Mutating a minibinder against TsaE

The target is the tRNA threonylcarbamoyladenosine biosynthesis protein TsaE from Desulfomonile tiedjei.

Target sequence: MRKTFEITSKSESDTFELGNAIGRILKPGDTIFMLGELGSGKTRLAKGIVSAAVGIPQEEVVSPTFTLINCFEGDFDVYHADLYRLAPNQVEGIGLEDALDQGGALIVEWADRINAFQEDTLIVHIRFGEVPDSRIINLEWQADGTWRNRLESAARALFNNWKLPDDPSVGLGTE

Starting minibinder: MYLVVQFQFSPKSSRESRQRKIERITRMLERRGFRRFEEEFLEVLLEGGGKSYIYIIAFEKDD

The two are predicted to dock like this:
């Protein structure tokens, strides 16, 4: 059974801070799949995760747009893969799963290019919100997987600063 | 097809540790028919005032 949690990000800074929250709970062997349209904020979120997981400031995360795989060295390695330019059969041909075998964590942008699904992957869906700078971010995880306890504990401490829109015209409840 | 792989290493990393990581990714891609054709090692001054060691490898595959 999969669990979901929706977060409204009001800015690039909010998106980066969500990444930091995820990065603080990242462990060796974790896989994170990021799905969303071009420009939706996947790279901003990925940089936030890397920054917190390896312990370097945002401006020190070097992620050129032309790279397929970026390996960031920390207490454990964090691999960031961007599959934008690959067809699904090309993704299988590069063997990304081998990068995990030695205790790294893997963050994949454009993961809809992947045909195979690992049940214990954190899936992040990012879409544009109602206003230009806002994003709707859905976290999805396996209820009985390794993400459950970490996300639920961290969410109460960190995600409570991220309120759902409280506009009566949208019909949403309050946090 | 062209693929670029980048490593951002800690200033504290050993040469041996860096070589193992580079070789692992290289073997992964070479088993899939890629071959490296260009590589570069850089020291980069970061906006936070620190340094980072960047290694970049370009791979190609003819089909």
């Amino acid at each position: 059974m999969r669990k979901t949690f929706e977060i409204t990000s009001k800015s690039e800074s909010d998106t980066f801070e969500l990444g930091n929250a995820i990065g603080r709970i990242l462990k060796p062997g974790d896989t994170i799949f990021m799905l969303g349209e071009l420009g939706s904020g996947k790279t901003r979120l990925a940089k936030g995760i890397v920054s917190a997981a390896v312990g370097i400031p945002q401006e020190e995360v070097v992620s050129p747009t032309f790279t397929l795989i970026n390996c960031f060295e920390g207490d454990f390695d964090v691999y960031h893969a961007d599959l934008y330019r690959l067809a699904p059969n090309q993704v299988e041909g590069i063997g990304l799963e081998d990068a995990l075998d030695q205790g790294g964590a893997l963050i994949v942008e454009w993961a809809d290019r992947i045909n195979a699904f690992q049940e214990d992957t954190l899936i992040v869906h990012i879409r544009f919100g109602e206003v230009p700078d806002s994003r709707i971010i859905n976290l999805e995880w396996q209820a009985d997987g390794t993400w459950r306890n970490r996300l639920e504990s961290a969410a109460r401490a960190l995600f409570n600063n991220w309120k759902l829109p409280d506009d009566p015209s949208v019909g949403l409840g309050t946090e | 097809m062209y693929l670029v792989v980048q490593f951002q290493f800690s200033p504290k990393s050993s040469r041996e540790s860096r070589q193992r990581k580079i070789e692992r990714i290289t073997r992964m891609l070479e088993r899939r028919g890629f071959r490296r054709f260009e590589e570069e090692f850089l020291e980069v001054l970061l906006e936070g005032g620190g340094k980072s060691y960047i290694y970049i490898i370009a791979f190609e595959k003819d089909d």

Every structure and every effect on binding described here comes from computation, not from an experiment.

Under the first mutant, M1H/Q8M, binding is predicted to be impaired. In the binder's first strand, Gln8 hydrogen-bonds to the backbone of target Glu60 and Val62. Methionine keeps the main-chain pairing with target Cys71 and Glu73 but cannot replace those side-chain bonds. His1 adds a hydrogen bond to target Gln90, while binder Arg32 loses its salt bridges. The missing glutamine amide is a plausible cause, though the mutations are not separated. The starting design remains the incumbent.

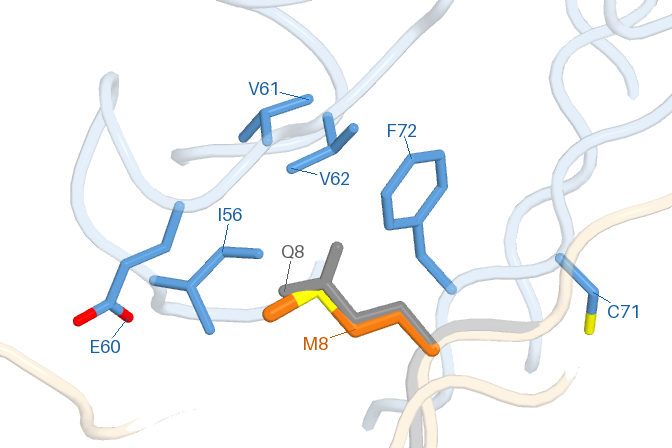
Q8M, with the old side chain in gray, the new one in orange and target residues including Glu60, Val62 and Phe72 in blue. Each close-up shows one of several predicted models, with close polar atoms joined by dashes; only those that persist from model to model count as bonds in the text.

Scoring of G48Y places it about level with the incumbent. Binder Gly48 lies in a loop that only grazes target Glu59 and Glu60, and tyrosine finds no lasting partner there. The mutation is not kept.

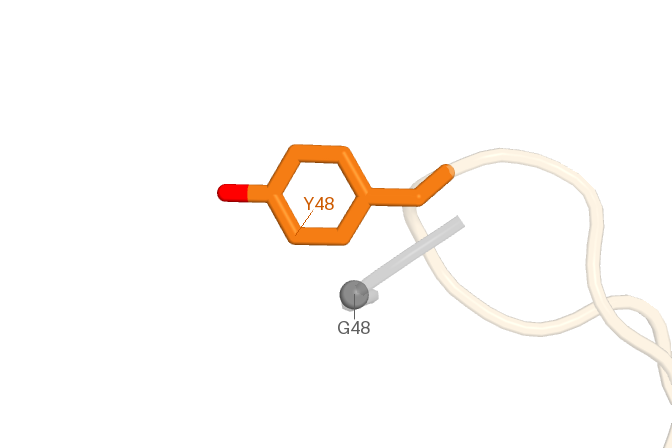
G48Y, with the old binder laid onto the new pose and no target residue near enough to draw.

If S13Q/E47R is tested, it should come out behind the incumbent. Both positions are in binder loops. Gln13 rests more fully against target Glu73 than serine does, but binder Lys21 loses its salt bridge to that glutamate. Arg47 looks like a natural partner for target Glu59, yet it merely lies against it, as Glu47 does. A complementary charge does not guarantee a salt bridge, and the pair is dropped.

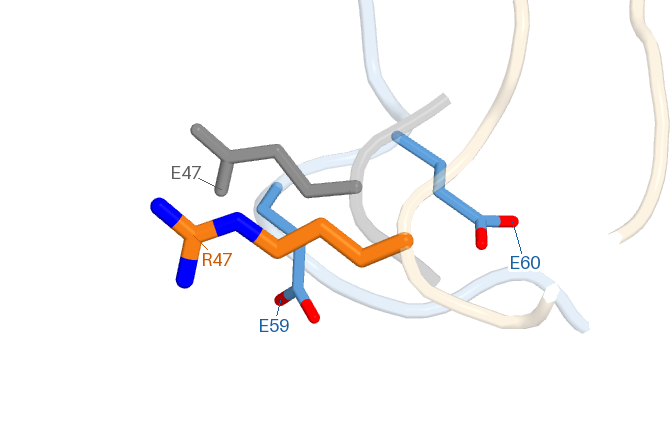
E47R beside target Glu59 and Glu60.

Predicted binding under G50S is preserved. Gly50, in the binder's third strand, brushes target Glu60, and serine makes no stable contact. The incumbent stays.

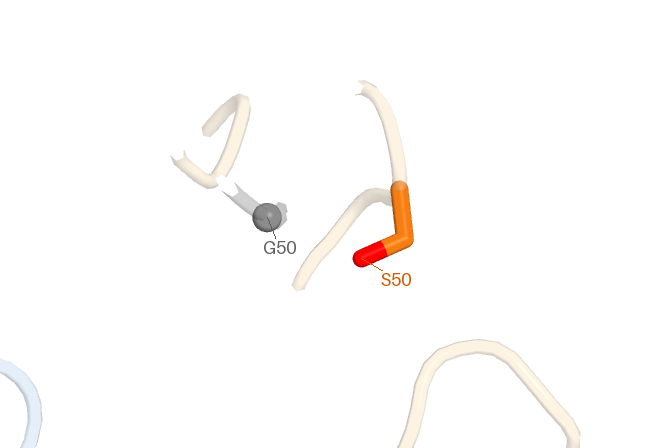
G50S, with the old binder laid onto the new pose and no target residue within drawing range.

The computation places G48S level with the incumbent. Serine in this binder loop only skims target Glu60. With neither a small nor a large side chain helping, the position appears peripheral, and glycine stays.

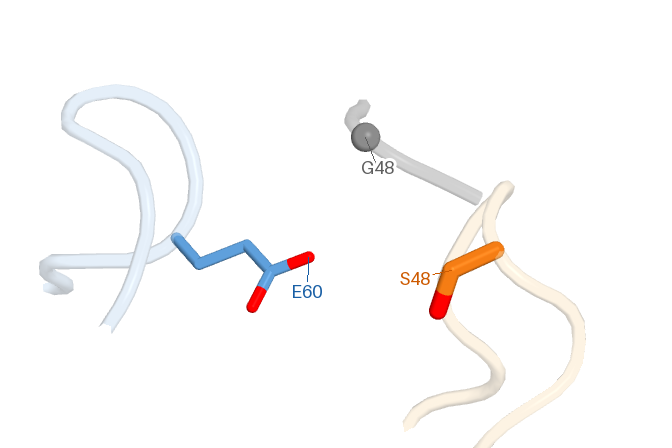
G48S near target Glu60, with the old binder laid onto the new pose.

V4P is expected to come out far ahead of the incumbent. Val4, in the binder's first strand, lies against target Phe66 and Thr67. Proline shifts toward Thr67 and Leu68 and keeps the backbone hydrogen bond to Leu68. Its neighbors gain as well: binder Met1 now reaches target Leu86 and Ile94, and binder Leu3 reaches target Ile69, although binder Gln6 gives up a hydrogen bond to target Asn70.

Proline often disrupts strands because its ring restricts the backbone and leaves no amide hydrogen to donate. Here that restriction may instead steer the binder's N-terminus onto a hydrophobic patch. V4P becomes the incumbent.

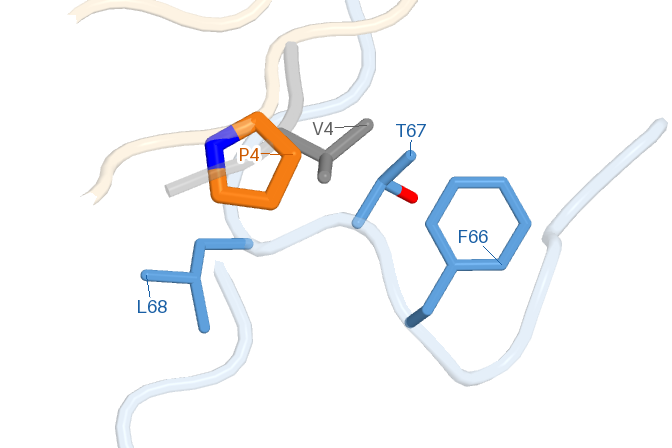
V4P against target Phe66, Thr67 and Leu68.

Modelled binding under I25R/G48N is preserved. Ile25, in the binder's helix, leans on target Tyr79. Arginine gives that up and only just reaches target Asp98, while Asn48 in the loop holds no contact. The Tyr79 contact seems dispensable, but neither mutation is adopted.

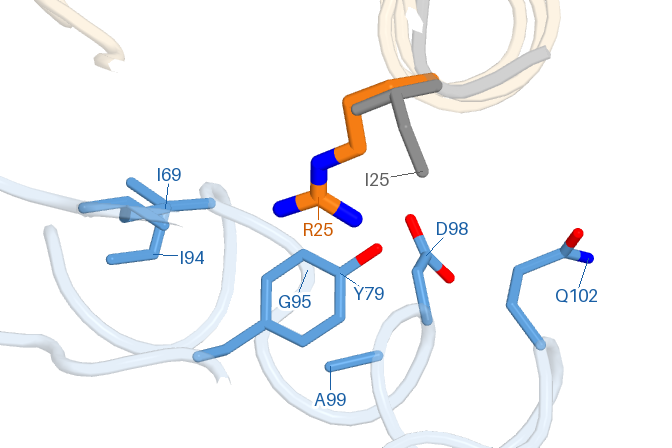
I25R among target Tyr79, Asp98 and Gln102.

Scoring puts L3Q/G50L far below the incumbent. Binder Leu3 nestles among target Leu68, Ile69 and Ile94, whereas glutamine retains only Leu68. Binder Met1 also comes away from target Leu86, Gln90 and Ile94. Leu50 has no lasting contact, so the likelier cause is a polar amide in a hydrophobic site, though no mutant tests L3Q alone. Both mutations are discarded.

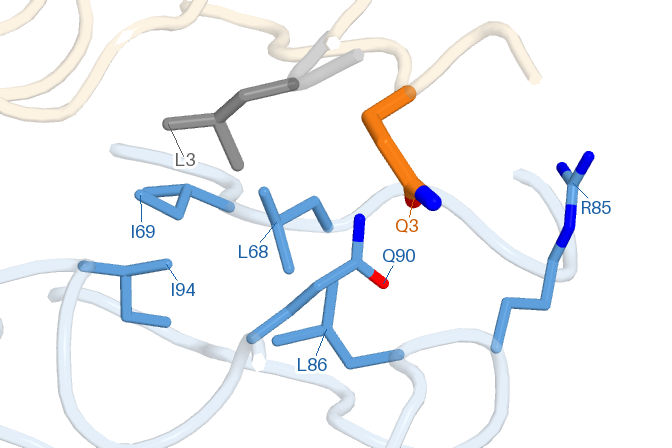
L3Q among target Leu68, Ile69, Leu86 and Ile94.

G50S, now on the Pro4 background, should come out level with the incumbent. Serine again fails to turn the glancing approach to target Glu60 into a stable contact, and it is not kept.

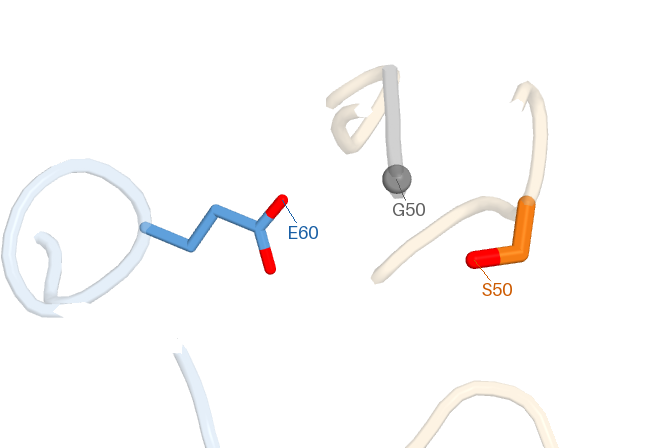
G50S near target Glu60.

Under M28H, binding is predicted to hold steady. Met28, in the binder's helix, lies against target Asp98 and Gln102. Histidine leaves Gln102 and hydrogen-bonds to the backbone of target Ile94 and Gly95. New hydrogen bonds need not bring a net gain, since polar groups must shed water to form them, and that cost may apply here. Methionine stays.

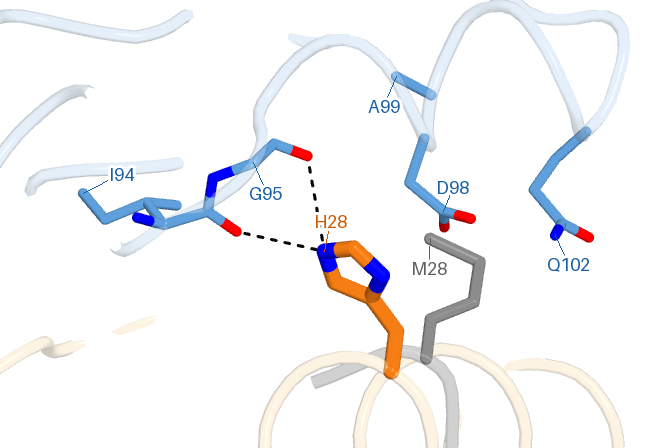
M28H beside target Ile94, Gly95, Asp98 and Gln102.

The prediction for P4L/Q8A falls far below the incumbent. Leu4 returns to target Phe66 and Thr67, much like the original valine, and binder Met1 and Leu3 both lose target Ile94. Ala8 keeps the strand pairing but cannot hydrogen-bond through its side chain to the backbone of target Glu60 and Val62. Either change could be costly, and the result fits the earlier evidence for both Pro4 and Gln8, which remain.

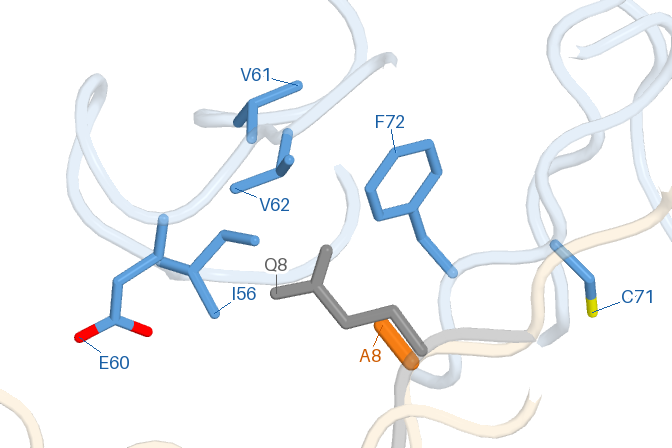
Q8A facing target Glu60, Val62 and Phe72.

M1F/L46F is expected to finish ahead of the incumbent. At the binder's N-terminus, Phe1 meets the same target residues as methionine: Leu86, Gln90 and Ile94. In the second strand, Phe46 keeps leucine's contact with target Glu60 and extends to Val62. Broad, rigid rings may cover these surfaces more fully, but the gain belongs to the pair. Both mutations join Pro4 in the new incumbent.

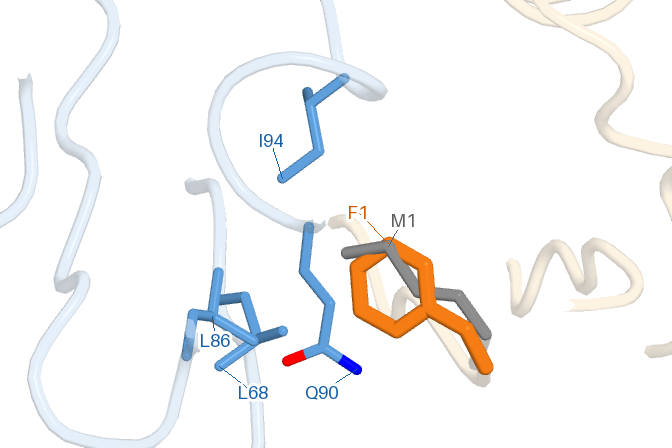
M1F against target Leu68, Leu86, Gln90 and Ile94.

Predicted binding survives F1L essentially unchanged. Leucine at the binder's tip loses target Leu86 but holds Gln90 and Ile94, suggesting that a hydrophobic side chain suffices without an aromatic ring. Phe1 is retained.

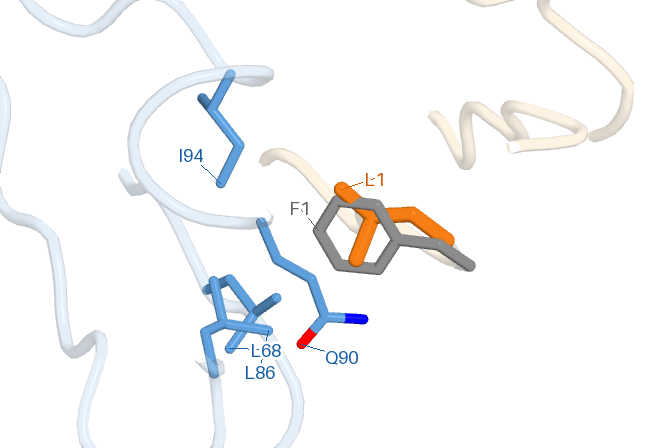
F1L near target Leu86, Gln90 and Ile94.

Scoring of F7Q/G50S places it below the incumbent. Gln7, in the binder's first strand, still touches target Cys71, and Ser50 now hydrogen-bonds to target Glu60. However, binder Phe9, Lys21 and Arg24 lose close contact with target Glu73, Asp77 and Gln102, respectively. Because G50S alone is neutral on earlier backgrounds, suspicion falls on the polar residue at position 7. The pair is dropped.

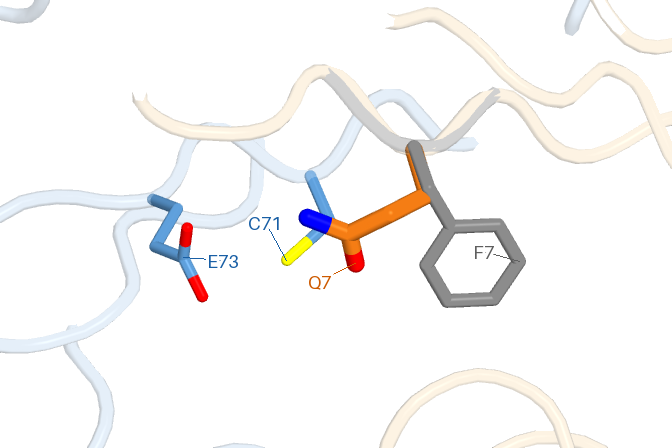
F7Q beside target Cys71 and Glu73.

If tested, K12R/F37Y should come out level with the incumbent. Binder position 12 is in a loop and position 37 in the second strand, and neither engages the target before or after. These conservative changes are not carried forward.

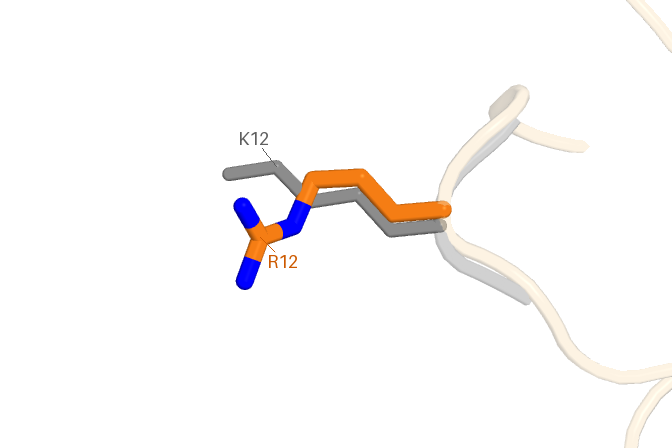
K12R, with no target residue close enough to draw.

Under F7M, modelled binding is preserved. Methionine in the binder's first strand makes only faint contact with target Cys71, less than either phenylalanine or glutamine. That contact therefore does not explain the outcomes at position 7, where nonpolar character may matter more. Phe7 stays.

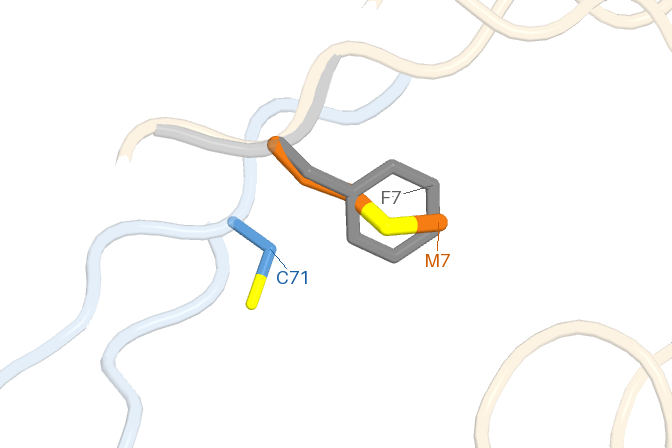
F7M next to target Cys71.

The computation ranks F1H/F46H below the incumbent. Binder His1 keeps target Gln90 but loses Leu86 and Ile94, and binder His46 keeps target Glu60 but loses Val62. At both sites the smaller, more polar ring gives up the hydrophobic partners, which probably explains the decline, though the blame cannot be divided. Both phenylalanines remain.

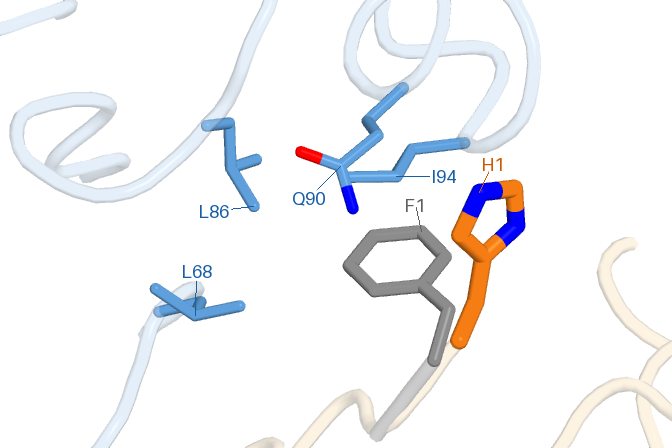
F1H near target Leu86, Gln90 and Ile94.

L3Y is expected to come out behind the incumbent. Binder Tyr3 keeps target Leu68 and reaches Leu86, but leaves Ile69 and Ile94. Binder Phe1 loses its hold on target Leu86, Gln90 and Ile94, and a new hydrogen bond from the backbone of binder Tyr2 to target Arg85 does not compensate. Like glutamine, tyrosine seems to fit this site poorly and unseat the N-terminus. Leu3 stays.

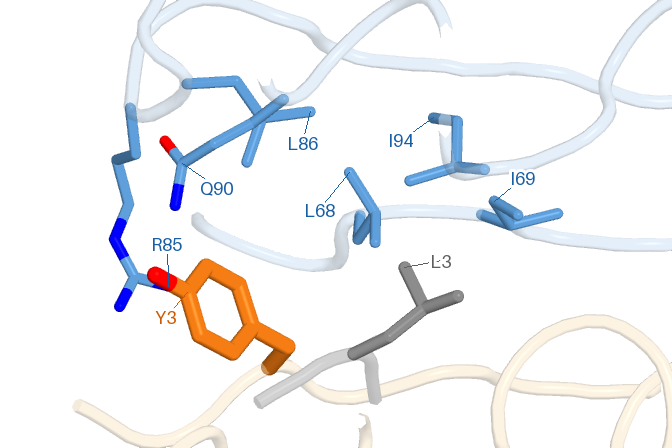
L3Y among target Leu68, Ile69, Arg85, Leu86 and Ile94.

The best design overall is M1F/V4P/L46F, which has a confidently modelled interface and is predicted to bind far better than the start.

Final minibinder: FYLPVQFQFSPKSSRESRQRKIERITRMLERRGFRRFEEEFLEVLFEGGGKSYIYIIAFEKDD

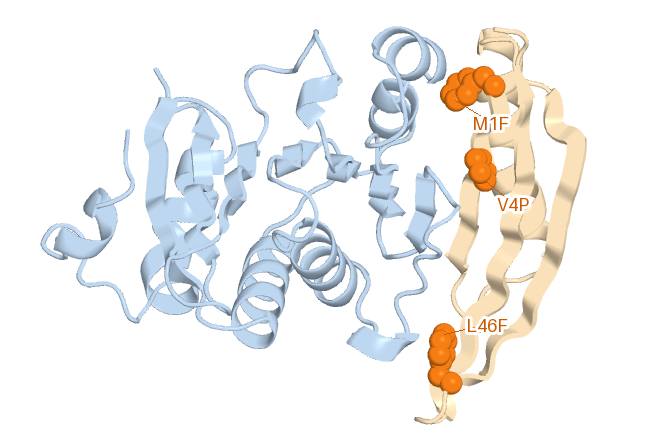
The whole final complex, with the target in pale blue, the binder in pale orange and the side chains that differ from the start as orange spheres.

The predictions favor a binder whose first strand pairs with the target backbone from Leu68 to Glu73 and whose N-terminus covers the patch formed by target Leu68, Ile69, Leu86 and Ile94. On the binder, that means proline at position 4, the clearest single gain, with leucine at 3 and a hydrophobic residue such as phenylalanine or leucine at 1. They also favor a nonpolar side chain at 7, glutamine at 8 to bond with the backbone of target Glu60 and Val62, and phenylalanine at 46 over Val62, although the support for each comes from paired mutations. Along the binder's helix, Lys21 and Arg32 complement target Asp77, Glu97 and Asp98 in the final model.

The predictions argue against tyrosine at binder position 3 and, less directly, against glutamine at 3 or 7, histidine at 1 or 46, removing the amide at 8, and the S13Q/E47R pair. The changes tried at 12, 25, 28, 37, 48 and 50 offer no predicted gain. Above all, the models favor keeping the strand paired and its hydrophobic tip seated on the target.